What makes a better antibody Fv against a Frisingicoccus Spo0A-like protein

The Fv covers a mostly helical surface of the Spo0A-like sporulation initiation factor from Frisingicoccus: a patch of aromatic side chains, flanked by glutamates, beside a short loop with exposed backbone. All structures and binding effects described here are calculated, and none has been measured.

Target sequence, possibly one domain of the protein: MMSTLELKIREILLQARISKAYKGYPFLEYAIYLVIENESRLCHIYNEVYVKVAEHFGVAPTAVEKNLRTLRDAFWQNSGYEYFKEQCGVILYNRPFPREIIEILAEQVEKEMRKEQQ

Starting Fv: VH: EVQLQQSGPELEKPGASVKISCMASGYTSTFDIINWVKQSNGKSLEWIGNINMDNDYPRYNQKFKDKATLTVDKSSSTAYMQLKSLTSEDSAVYYCARTVFIGIPLKVIEYWGQGTSVTVSS VL: DIVMTQSPATLSVTPGDRVSLSCRASQSIGNSLHWYQQKSHESPRLLIKYASETVIPSRFSGSGSGSDFTLSINSVEPEDVGVYYCQNDYTIPYTFGSGTKLEIK

Predicted complex (target, then binder):
């Protein structure tokens, strides 16, 4: 059974055209959840996000980081710039770090959740 | 249906090693994690660690890191736990148990093997 | 490590009683707590996940969040005899309470 938050995260990933076929997809989902739970985790991304994602899925933290970078590259090549500009109101001048994608998408999820609770 | 079949009872001498198997069958998820739990005196439960069947990546409770070694044989869907330097304190029932992922952030240890009794003679 | 404290250690009851079993965590774990039942000579069996979600509709219910949790049995039956464990799922090492043994008088 999926929570309202989980459904919103998946909806936003779909709108951003982030494919479930990437190994990094579940890592990104959970990373977004962790940042929504505690946004200060962005200040120590490796220990507060990547290590926790790795523990949750039973993988090495370096595998989390690697697969998120692969997903970042695919996102930037496809339509990620347009999605951030049109849907999130964010203009990126350079290819983002995975942390920046996590931060922007977490903020978008929270924004959409607030709208639906009005 | 998920099933975990463990190897049979072990009787060993102090100082020996033993290797317990746990064969998984049935439903598998994208992440296939097997946990190991020690039950002492028929009551006390302690998490030993877990291992991802797909990438052979173990994690340990620090209490057990020098006692237990977790491995997998992916081709036979079998997880193993080796206990070394056995003492009478290692006499217990050992369970393997599978993590089930039910969504973000939800997971739970749900399916348990039948248990393997290890007896260390004095 | 997060210490899980269960009380009482043993609970002797009459069939039909409504009973409550307590579990306290040494720090807040949100709702990351599960309840297991272990009958004599059997493996543990999951009853309640995430504090309150019943695995199978039954006489069992769970409540609580943070550090204080309760397992309730609406009307105890003889088949409920066994040991009940709470388990922290918040962070590794995952830890279990020492158990509450349920007995019929």
């Amino acid at each position: 059974m999926m929570s309202t938050l989980e459904l919103k995260i998946r909806e936003i990933l779909l709108q951003a055209r982030i494919s479930k076929a990437y190994k990094g997809y579940p890592f990104l989902e959970y990373a977004i959840y962790l940042v929504i739970e505690n946004e200060s985790r962005l200040c120590h991304i490796y220990n507060e996000v990547y290590v926790k994602v790795a523990e949750h899925f039973g993988v090495a933290p370096t595998a989390v980081e690697k697969n998120l970078r692969t997903l970042r590259d695919a996102f930037w090549q496809n339509s990620g710039y347009e999605y951030f500009k049109e849907q999130c109101g964010v203009i990126l001048y350079n290819r983002p770090f995975p942390r920046e994608i996590i931060e922007i998408l977490a903020e978008q999820v929270e924004k959409e959740m607030r709208k639906e609770q009005q | 249906e998920v099933q975990l079949q463990q190897s049979g009872p072990e009787l060993e001498k102090p100082g020996a090693s033993v290797k317990i198997s746990c064969m998984a069958s049935g439903y598998t998820s994208t992440f296939d994690i097997i946990n190991w739990v020690k039950q002492s005196n028929g009551k006390s439960l302690e998490w030993i660690g877990n291992i991802n069947m797909d990438n052979d990546y173990p994690r340990y409770n620090q209490k057990f890191k020098d006692k237990a070694t977790l491995t997998v044989d992916k081709s036979s869907s079998t997880a193993y736990m080796q206990l070394k330097s056995l003492t009478s304190e290692d006499s217990a029932v050992y369970y393997c148990a599978r993590t089930v992922f039910i969504g973000i952030p939800l997971k739970v240890i749900e399916y348990w093997g039948q248990g393997t009794s290890v007896t260390v003679s004095s | 490590d997060i210490v899980m404290t269960q009380s009482p250690a043993t609970l002797s009851v009459t069939p039909g009683d409504r009973v409550s079993l307590s579990c306290r965590a040494s720090q807040s774990i949100g709702n990351s707590l599960h309840w297991y039942q272990q009958k004599s000579h059997e493996s543990p069996r999951l009853l309640i996940k995430y504090a309150s979600e019943t695995v199978i509709p039954s006489r069992f219910s769970g409540s609580g969040s943070g550090s204080d949790f309760t397992l309730s049995i609406n009307s105890v039956e003889p088949e409920d005899v066994g040991v009940y464990y709470c388990q922290n799922d918040y962070t590794i090492p995952y830890t279990f309470g020492s158990g509450t043994k349920l007995e019929i008088k």

Numbering is sequential along each chain. Binder residues carry VH or VL, and unprefixed residues belong to the target.

At the start, VH Phe31, VH Ile33 and VH Phe101 gather around Phe57. In CDR-H2, VH Asn52, VH Tyr57 and VH Arg59 follow the stretch from Ala54 to Ala60. In CDR-H3, VH Ile104 and VH Pro105 lie against Tyr30, while VH Lys107 meets His56. Each variant is compared with the current lead, initially this Fv.

1. VH Phe31Ile + VH Asn52Trp is predicted to bind far more weakly. No reliable pose emerges, so the new contacts are unknown. The CDR-H1 phenylalanine rests on Pro26, Phe27 and Phe57, and the asparagine hydrogen-bonds to the backbone of Phe57 and Gly58. Losing the ring or crowding that backbone could each be responsible.

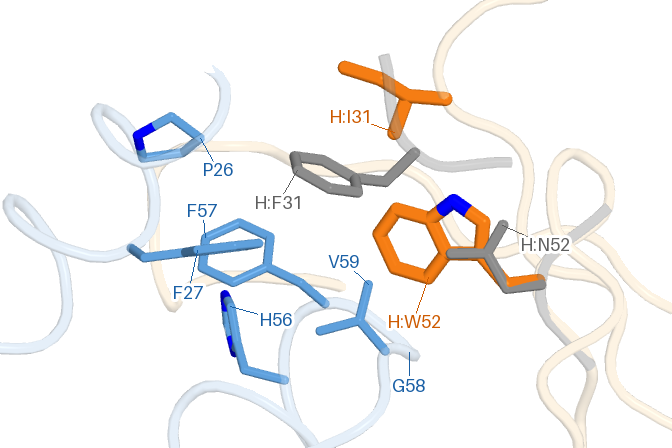
VH Phe31Ile + VH Asn52Trp is laid onto the earlier pose near Pro26, Phe27, Phe57 and Gly58, with old side chains gray, new ones orange and target residues blue. Throughout, dashed lines are the polar contacts of just the one model drawn; the text follows the consensus of the predictions, so the two can differ.

2. VH Leu106Arg + VL Ser32His ranks better and becomes the current lead. The CDR-H3 leucine grazes Met1, whereas arginine brushes Glu6 and His56. Neither CDR-L1 residue makes a lasting contact. VH Lys107 gains a hydrogen bond to the His56 backbone, and VL Ile92 loses one to Glu55. Positive charge may suit this acidic neighborhood, but the contacts explain little.

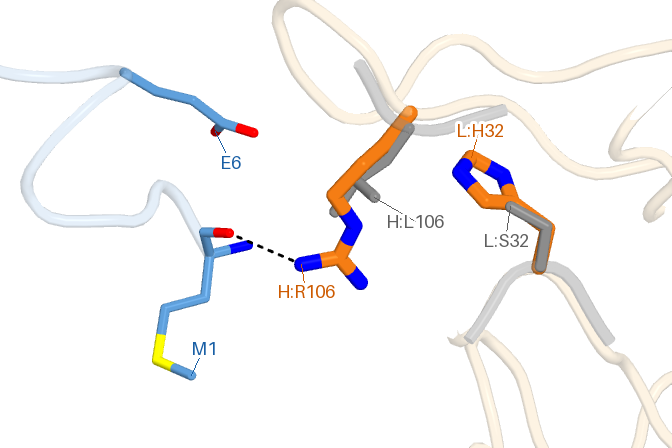
VH Leu106Arg + VL Ser32His is shown with Met1 and Glu6.

3. With VH Ile104Arg + VH Pro105Trp, the predicted effect is negative. Arginine forms a salt bridge with Glu29 but sits near the like-charged Arg10, and gives up isoleucine's packing on Glu6, Ile9 and Tyr30. Tryptophan covers more surface than proline, yet VH Ile33 leaves Phe57 and VH Lys107 loses its backbone bond. The bulkier loop may unseat its neighbors.

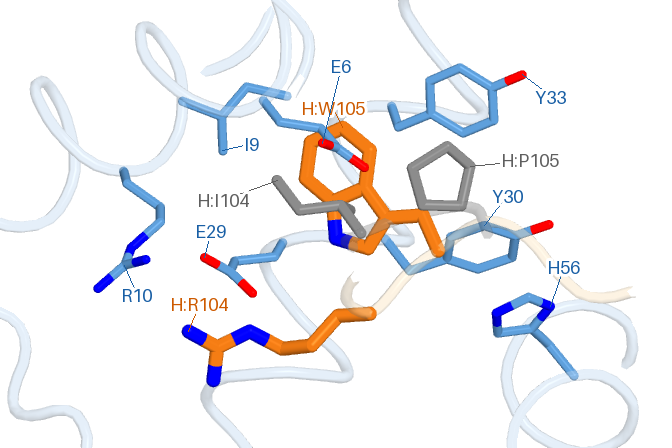
VH Ile104Arg + VH Pro105Trp appears among Glu6, Arg10, Glu29, Tyr30 and Tyr33.

4. VH Asn52Asp + VH Phe101Leu is much less likely to bind, by the model, and yields no dependable pose. Aspartate cannot donate hydrogen bonds to backbone carbonyls as asparagine can, and leucine lacks the ring that lies against His56 and Phe57. Either could matter.

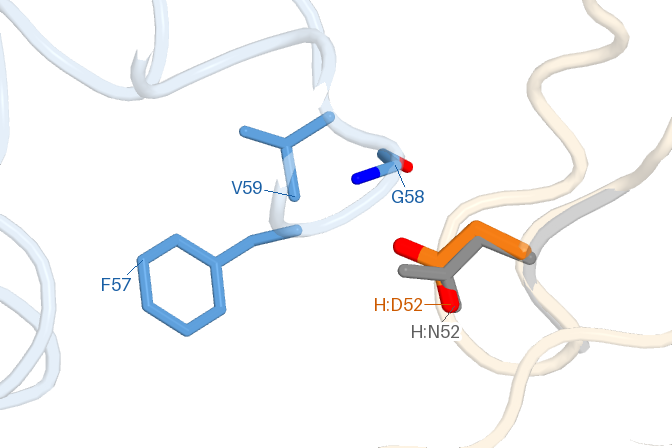
VH Asn52Asp is overlaid on the earlier pose beside Phe57, Gly58 and Val59.

5. VH Phe31Asn + VH Tyr57Asn ranks worse. At VH 31, asparagine keeps Phe57 but loses Pro26. At VH 57, it bonds to the Gly58 backbone and touches Val59 but loses Ala60. VH Asn52 and VH Arg59 also shed backbone bonds, so the new polar contact apparently fails to cover the losses.

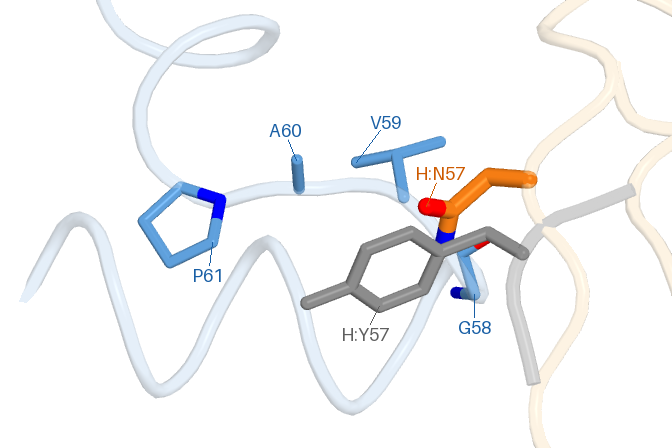
VH Tyr57Asn is shown against Gly58, Val59, Ala60 and Pro61.

6. VH Arg59His + VL Thr91Asn is predicted to bind more tightly, and both replacements carry forward. Histidine gives up arginine's bond to the Ala54 backbone, keeps the Val59 bond and Glu55 packing, and adds Gly58. In CDR-L3, asparagine hydrogen-bonds to Lys52 where threonine had no stable partner. VL His32 now bonds to Glu37, and VH Ile104 reaches Pro26 and Phe57. Better engagement of the polar rim may help, though the credit cannot be divided.

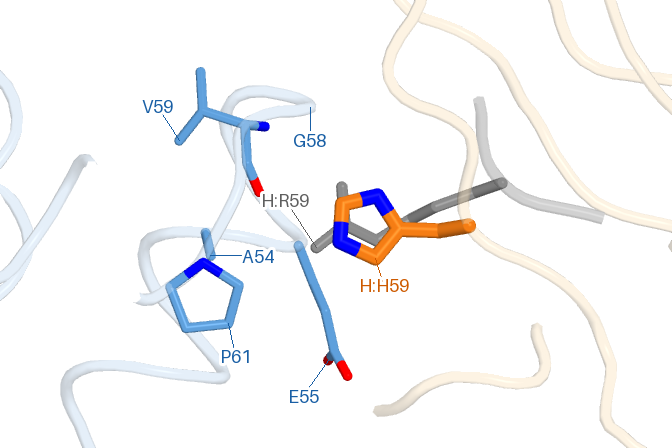
VH Arg59His is drawn with Ala54, Glu55, Gly58 and Val59.

7. The predicted effect of VH Ile104Leu + VH Lys107Val is strongly negative. Leucine retains the packing on Pro26, Glu29 and Phe57, and valine still touches His56. However, both positions lose their backbone hydrogen bonds with His56, and VH Phe101 slips off it. VH Pro105 picks up a bond there, but the grip on His56 seems poorer overall.

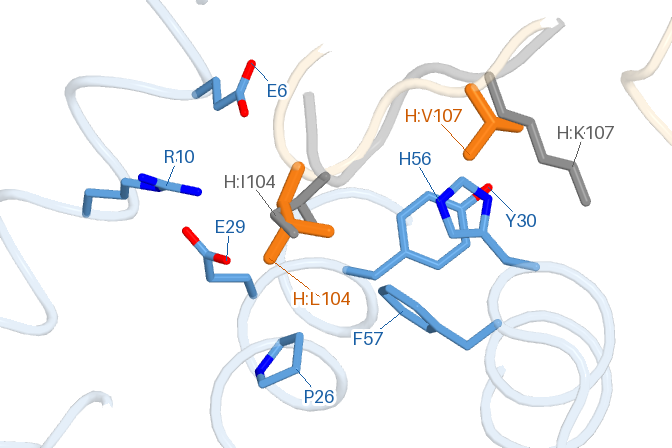
VH Ile104Leu + VH Lys107Val is shown around Pro26, Glu29, His56 and Phe57.

8. VH Ile33Asn + VH Lys107Gln ranks far worse, with no trustworthy pose. A polar amide replaces the nonpolar side chain on Phe57, and neutral glutamine replaces the lysine bonded to the His56 backbone. Both changes plausibly disturb the center of the site.

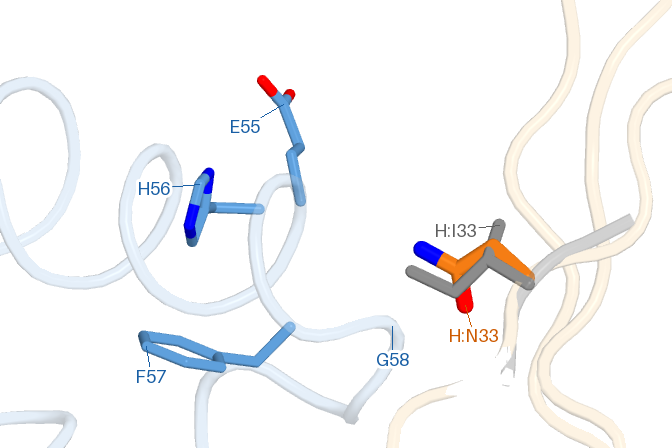
VH Ile33Asn appears beside His56, Phe57 and Gly58.

9. VH Phe31Asn + VH Asn55Phe leaves predicted binding about level, so the current lead stays. VH 31 loses Pro26 and Phe27 while keeping Phe57. In CDR-H2, phenylalanine trades asparagine's Gly58 backbone bond for packing on Lys23, Phe27, Val59 and Ala63. The added ring may offset the missing one.

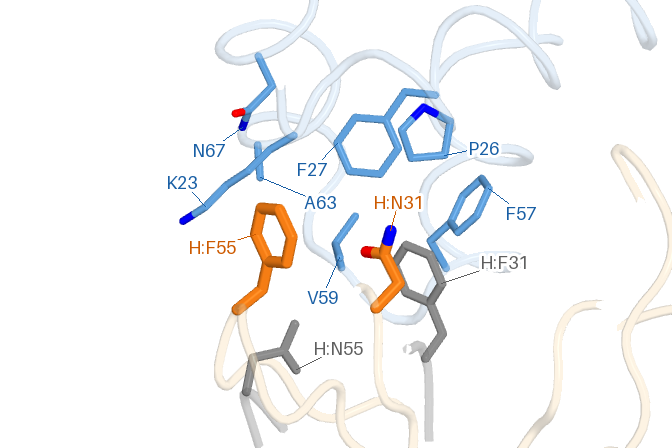
VH Phe31Asn + VH Asn55Phe is shown with Lys23, Pro26, Phe27, Phe57, Val59 and Ala63.

10. VH Phe31Trp + VL Ile92Val ranks about the same and is not kept. Tryptophan holds Pro26 and Phe57 but misses Phe27, and valine rests on Glu55 as isoleucine does. Largely preserved packing fits the unchanged result.

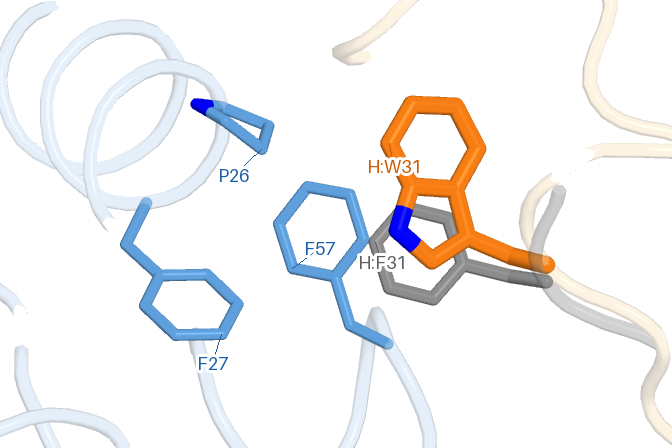
VH Phe31Trp is drawn against Pro26, Phe27 and Phe57.

11. By the model, VH Tyr57Arg + VH Phe101Tyr is far less likely to bind. Arginine still lies on Val59 and Ala60. Tyrosine keeps Phe57 but swaps packing on His56 for a bond to its backbone. Meanwhile VH Ile33 loses Phe57 and VH Ile104 shifts its backbone bond from His56 to Arg10, suggesting that even a small addition like a hydroxyl, or the loss of the CDR-H2 ring, can unsettle the core.

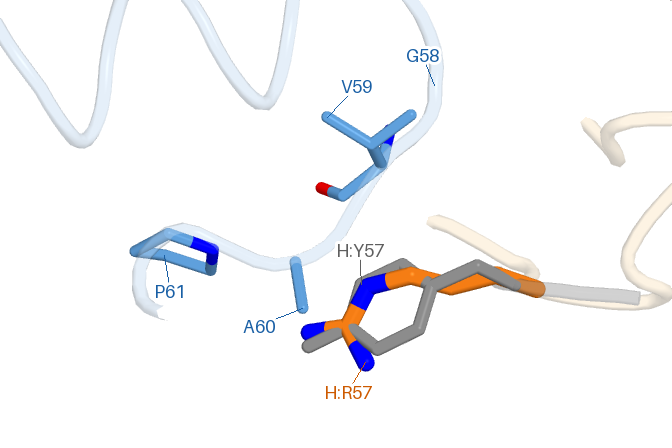
VH Tyr57Arg is shown alongside Gly58, Val59, Ala60 and Pro61.

12. VH Phe31Met + VH Tyr57Leu is predicted to bind much more weakly. Methionine finds no stable contact in place of phenylalanine's, although leucine keeps Val59 and Ala60. VH Ile33 comes off Phe57, and VL His32 loses Glu37. The release of CDR-H1 from the aromatic patch is a possible cause.

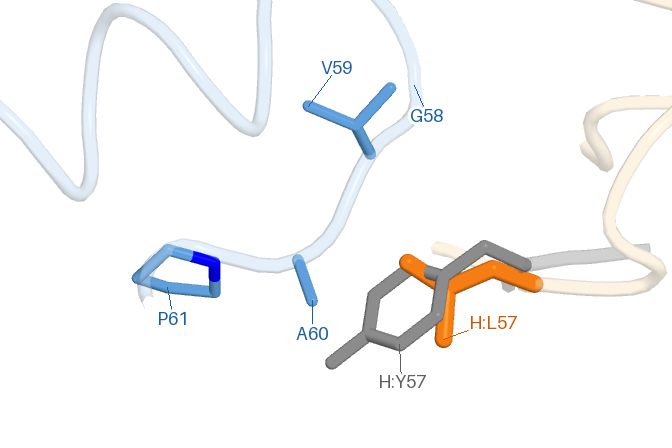
VH Tyr57Leu appears next to Val59, Ala60 and Pro61.

13. VH Tyr57Gly + VH Phe101Leu ranks much worse. Glycine abandons Val59 and Ala60 and only skims Gly58, while leucine holds Phe57 without His56. VH Ile104 also leaves Pro26 and Phe57. Removing both rings probably leaves too little packing.

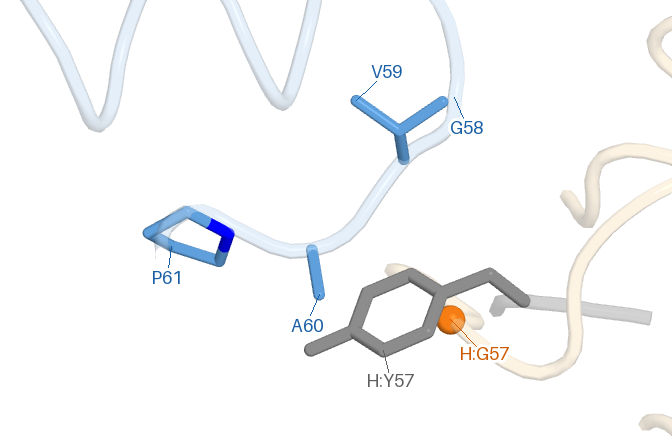
VH Tyr57Gly is drawn with Gly58, Val59 and Ala60.

14. For VH Asn52Arg + VL His32Ile, the predicted effect is roughly neutral, and the current lead stands. Arginine keeps the Phe57 backbone bond and Gly58 packing but drops the Gly58 bond. Isoleucine loses the bond to Glu37 and just grazes Tyr33. VH Phe31 loses Pro26 and Phe57, while VH Tyr57 gains Pro61. The contacts do not explain why these losses cost so little.

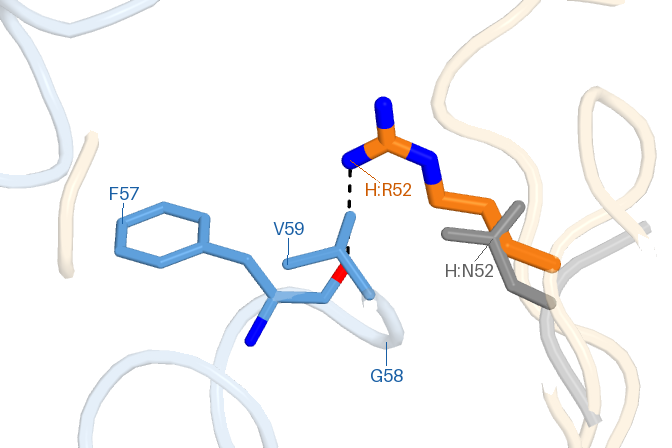
VH Asn52Arg is shown beside Phe57, Gly58 and Val59.

15. VH Asn52Thr + VH Gly103Asn is predicted to bind more weakly. Threonine retains the backbone bond to Gly58 but not to Phe57, perhaps because it is too short. In CDR-H3, asparagine rests on Met2, whereas glycine grazes Glu6. Either replacement could carry the cost.

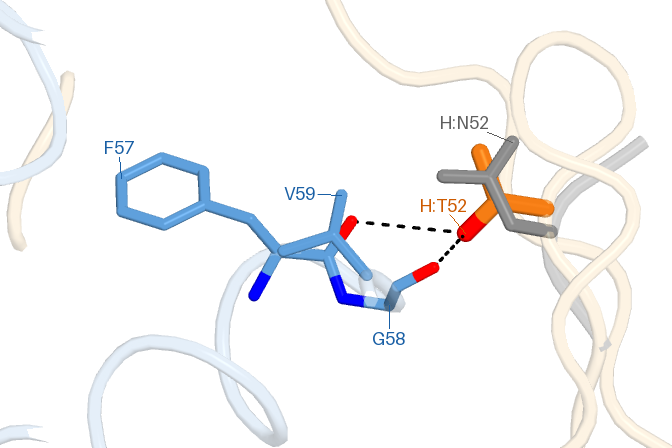
VH Asn52Thr appears with Phe57, Gly58 and Val59.

16. VH Gly103Ser + VL Ile92Leu ranks better and becomes the current lead. Serine turns glycine's glancing contact with Glu6 into a hydrogen bond, and leucine stays on Glu55. The small hydroxyl is the more visible explanation, but it is not tested alone.

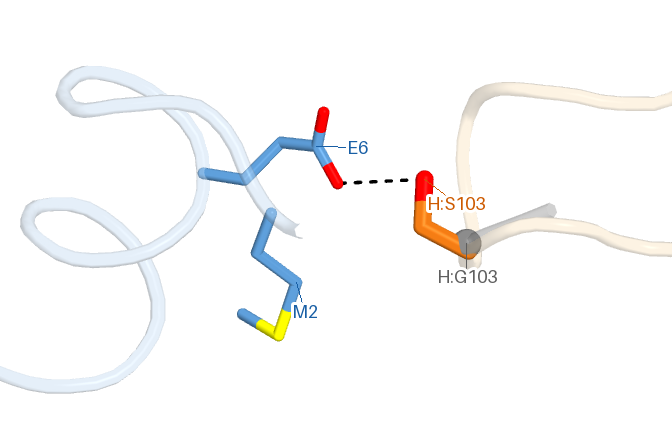
VH Gly103Ser is shown near Met2 and Glu6.

Variant 16 is the best design overall, ranking far better than the start with a confidently predicted interface. It carries VH Arg59His + VH Gly103Ser + VH Leu106Arg + VL Ser32His + VL Thr91Asn + VL Ile92Leu.

Final Fv: VH: EVQLQQSGPELEKPGASVKISCMASGYTSTFDIINWVKQSNGKSLEWIGNINMDNDYPHYNQKFKDKATLTVDKSSSTAYMQLKSLTSEDSAVYYCARTVFISIPRKVIEYWGQGTSVTVSS VL: DIVMTQSPATLSVTPGDRVSLSCRASQSIGNHLHWYQQKSHESPRLLIKYASETVIPSRFSGSGSGSDFTLSINSVEPEDVGVYYCQNDYNLPYTFGSGTKLEIK

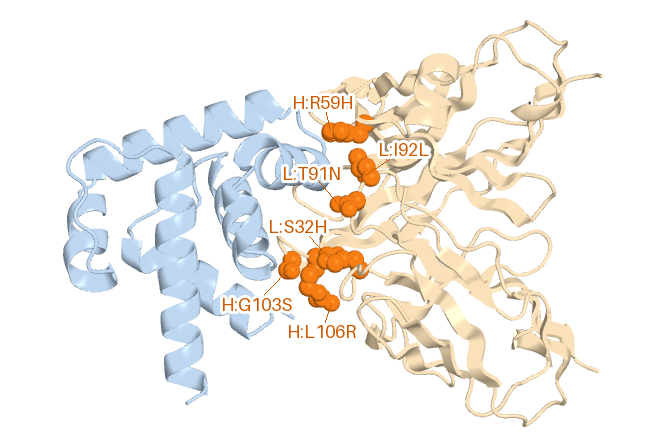
The final complex has the target in pale blue, the binder in pale orange and side chains that differ from the start as orange spheres.

Because every replacement comes in a pair, preferences at single positions are inferences. The predictions favor keeping the core around His56 and Phe57: nonpolar VH Ile33 and VH Ile104, aromatic VH Phe101, and VH Lys107 bonded to the His56 backbone, with VH Pro105 on Tyr30 and Tyr33. Along the Gly58 to Ala60 loop, they favor the ring of VH Tyr57 and a donor at VH 52 that reaches the Phe57 backbone, as asparagine and arginine do. VH 31 suits an aromatic residue, though asparagine is tolerated alongside VH Phe55.

At the rim, they favor modest polar side chains, namely VH Ser103 for Glu6, VL Asn91 for Lys52 and VH His59 beside Glu55, with an aliphatic residue at VL 92. They disfavor enlarging VH 104 and VH 105 together, placing tryptophan or aspartate at VH 52, and replacing VH Tyr57, VH Phe101 or VH Lys107, even with residues that keep some of the same contacts.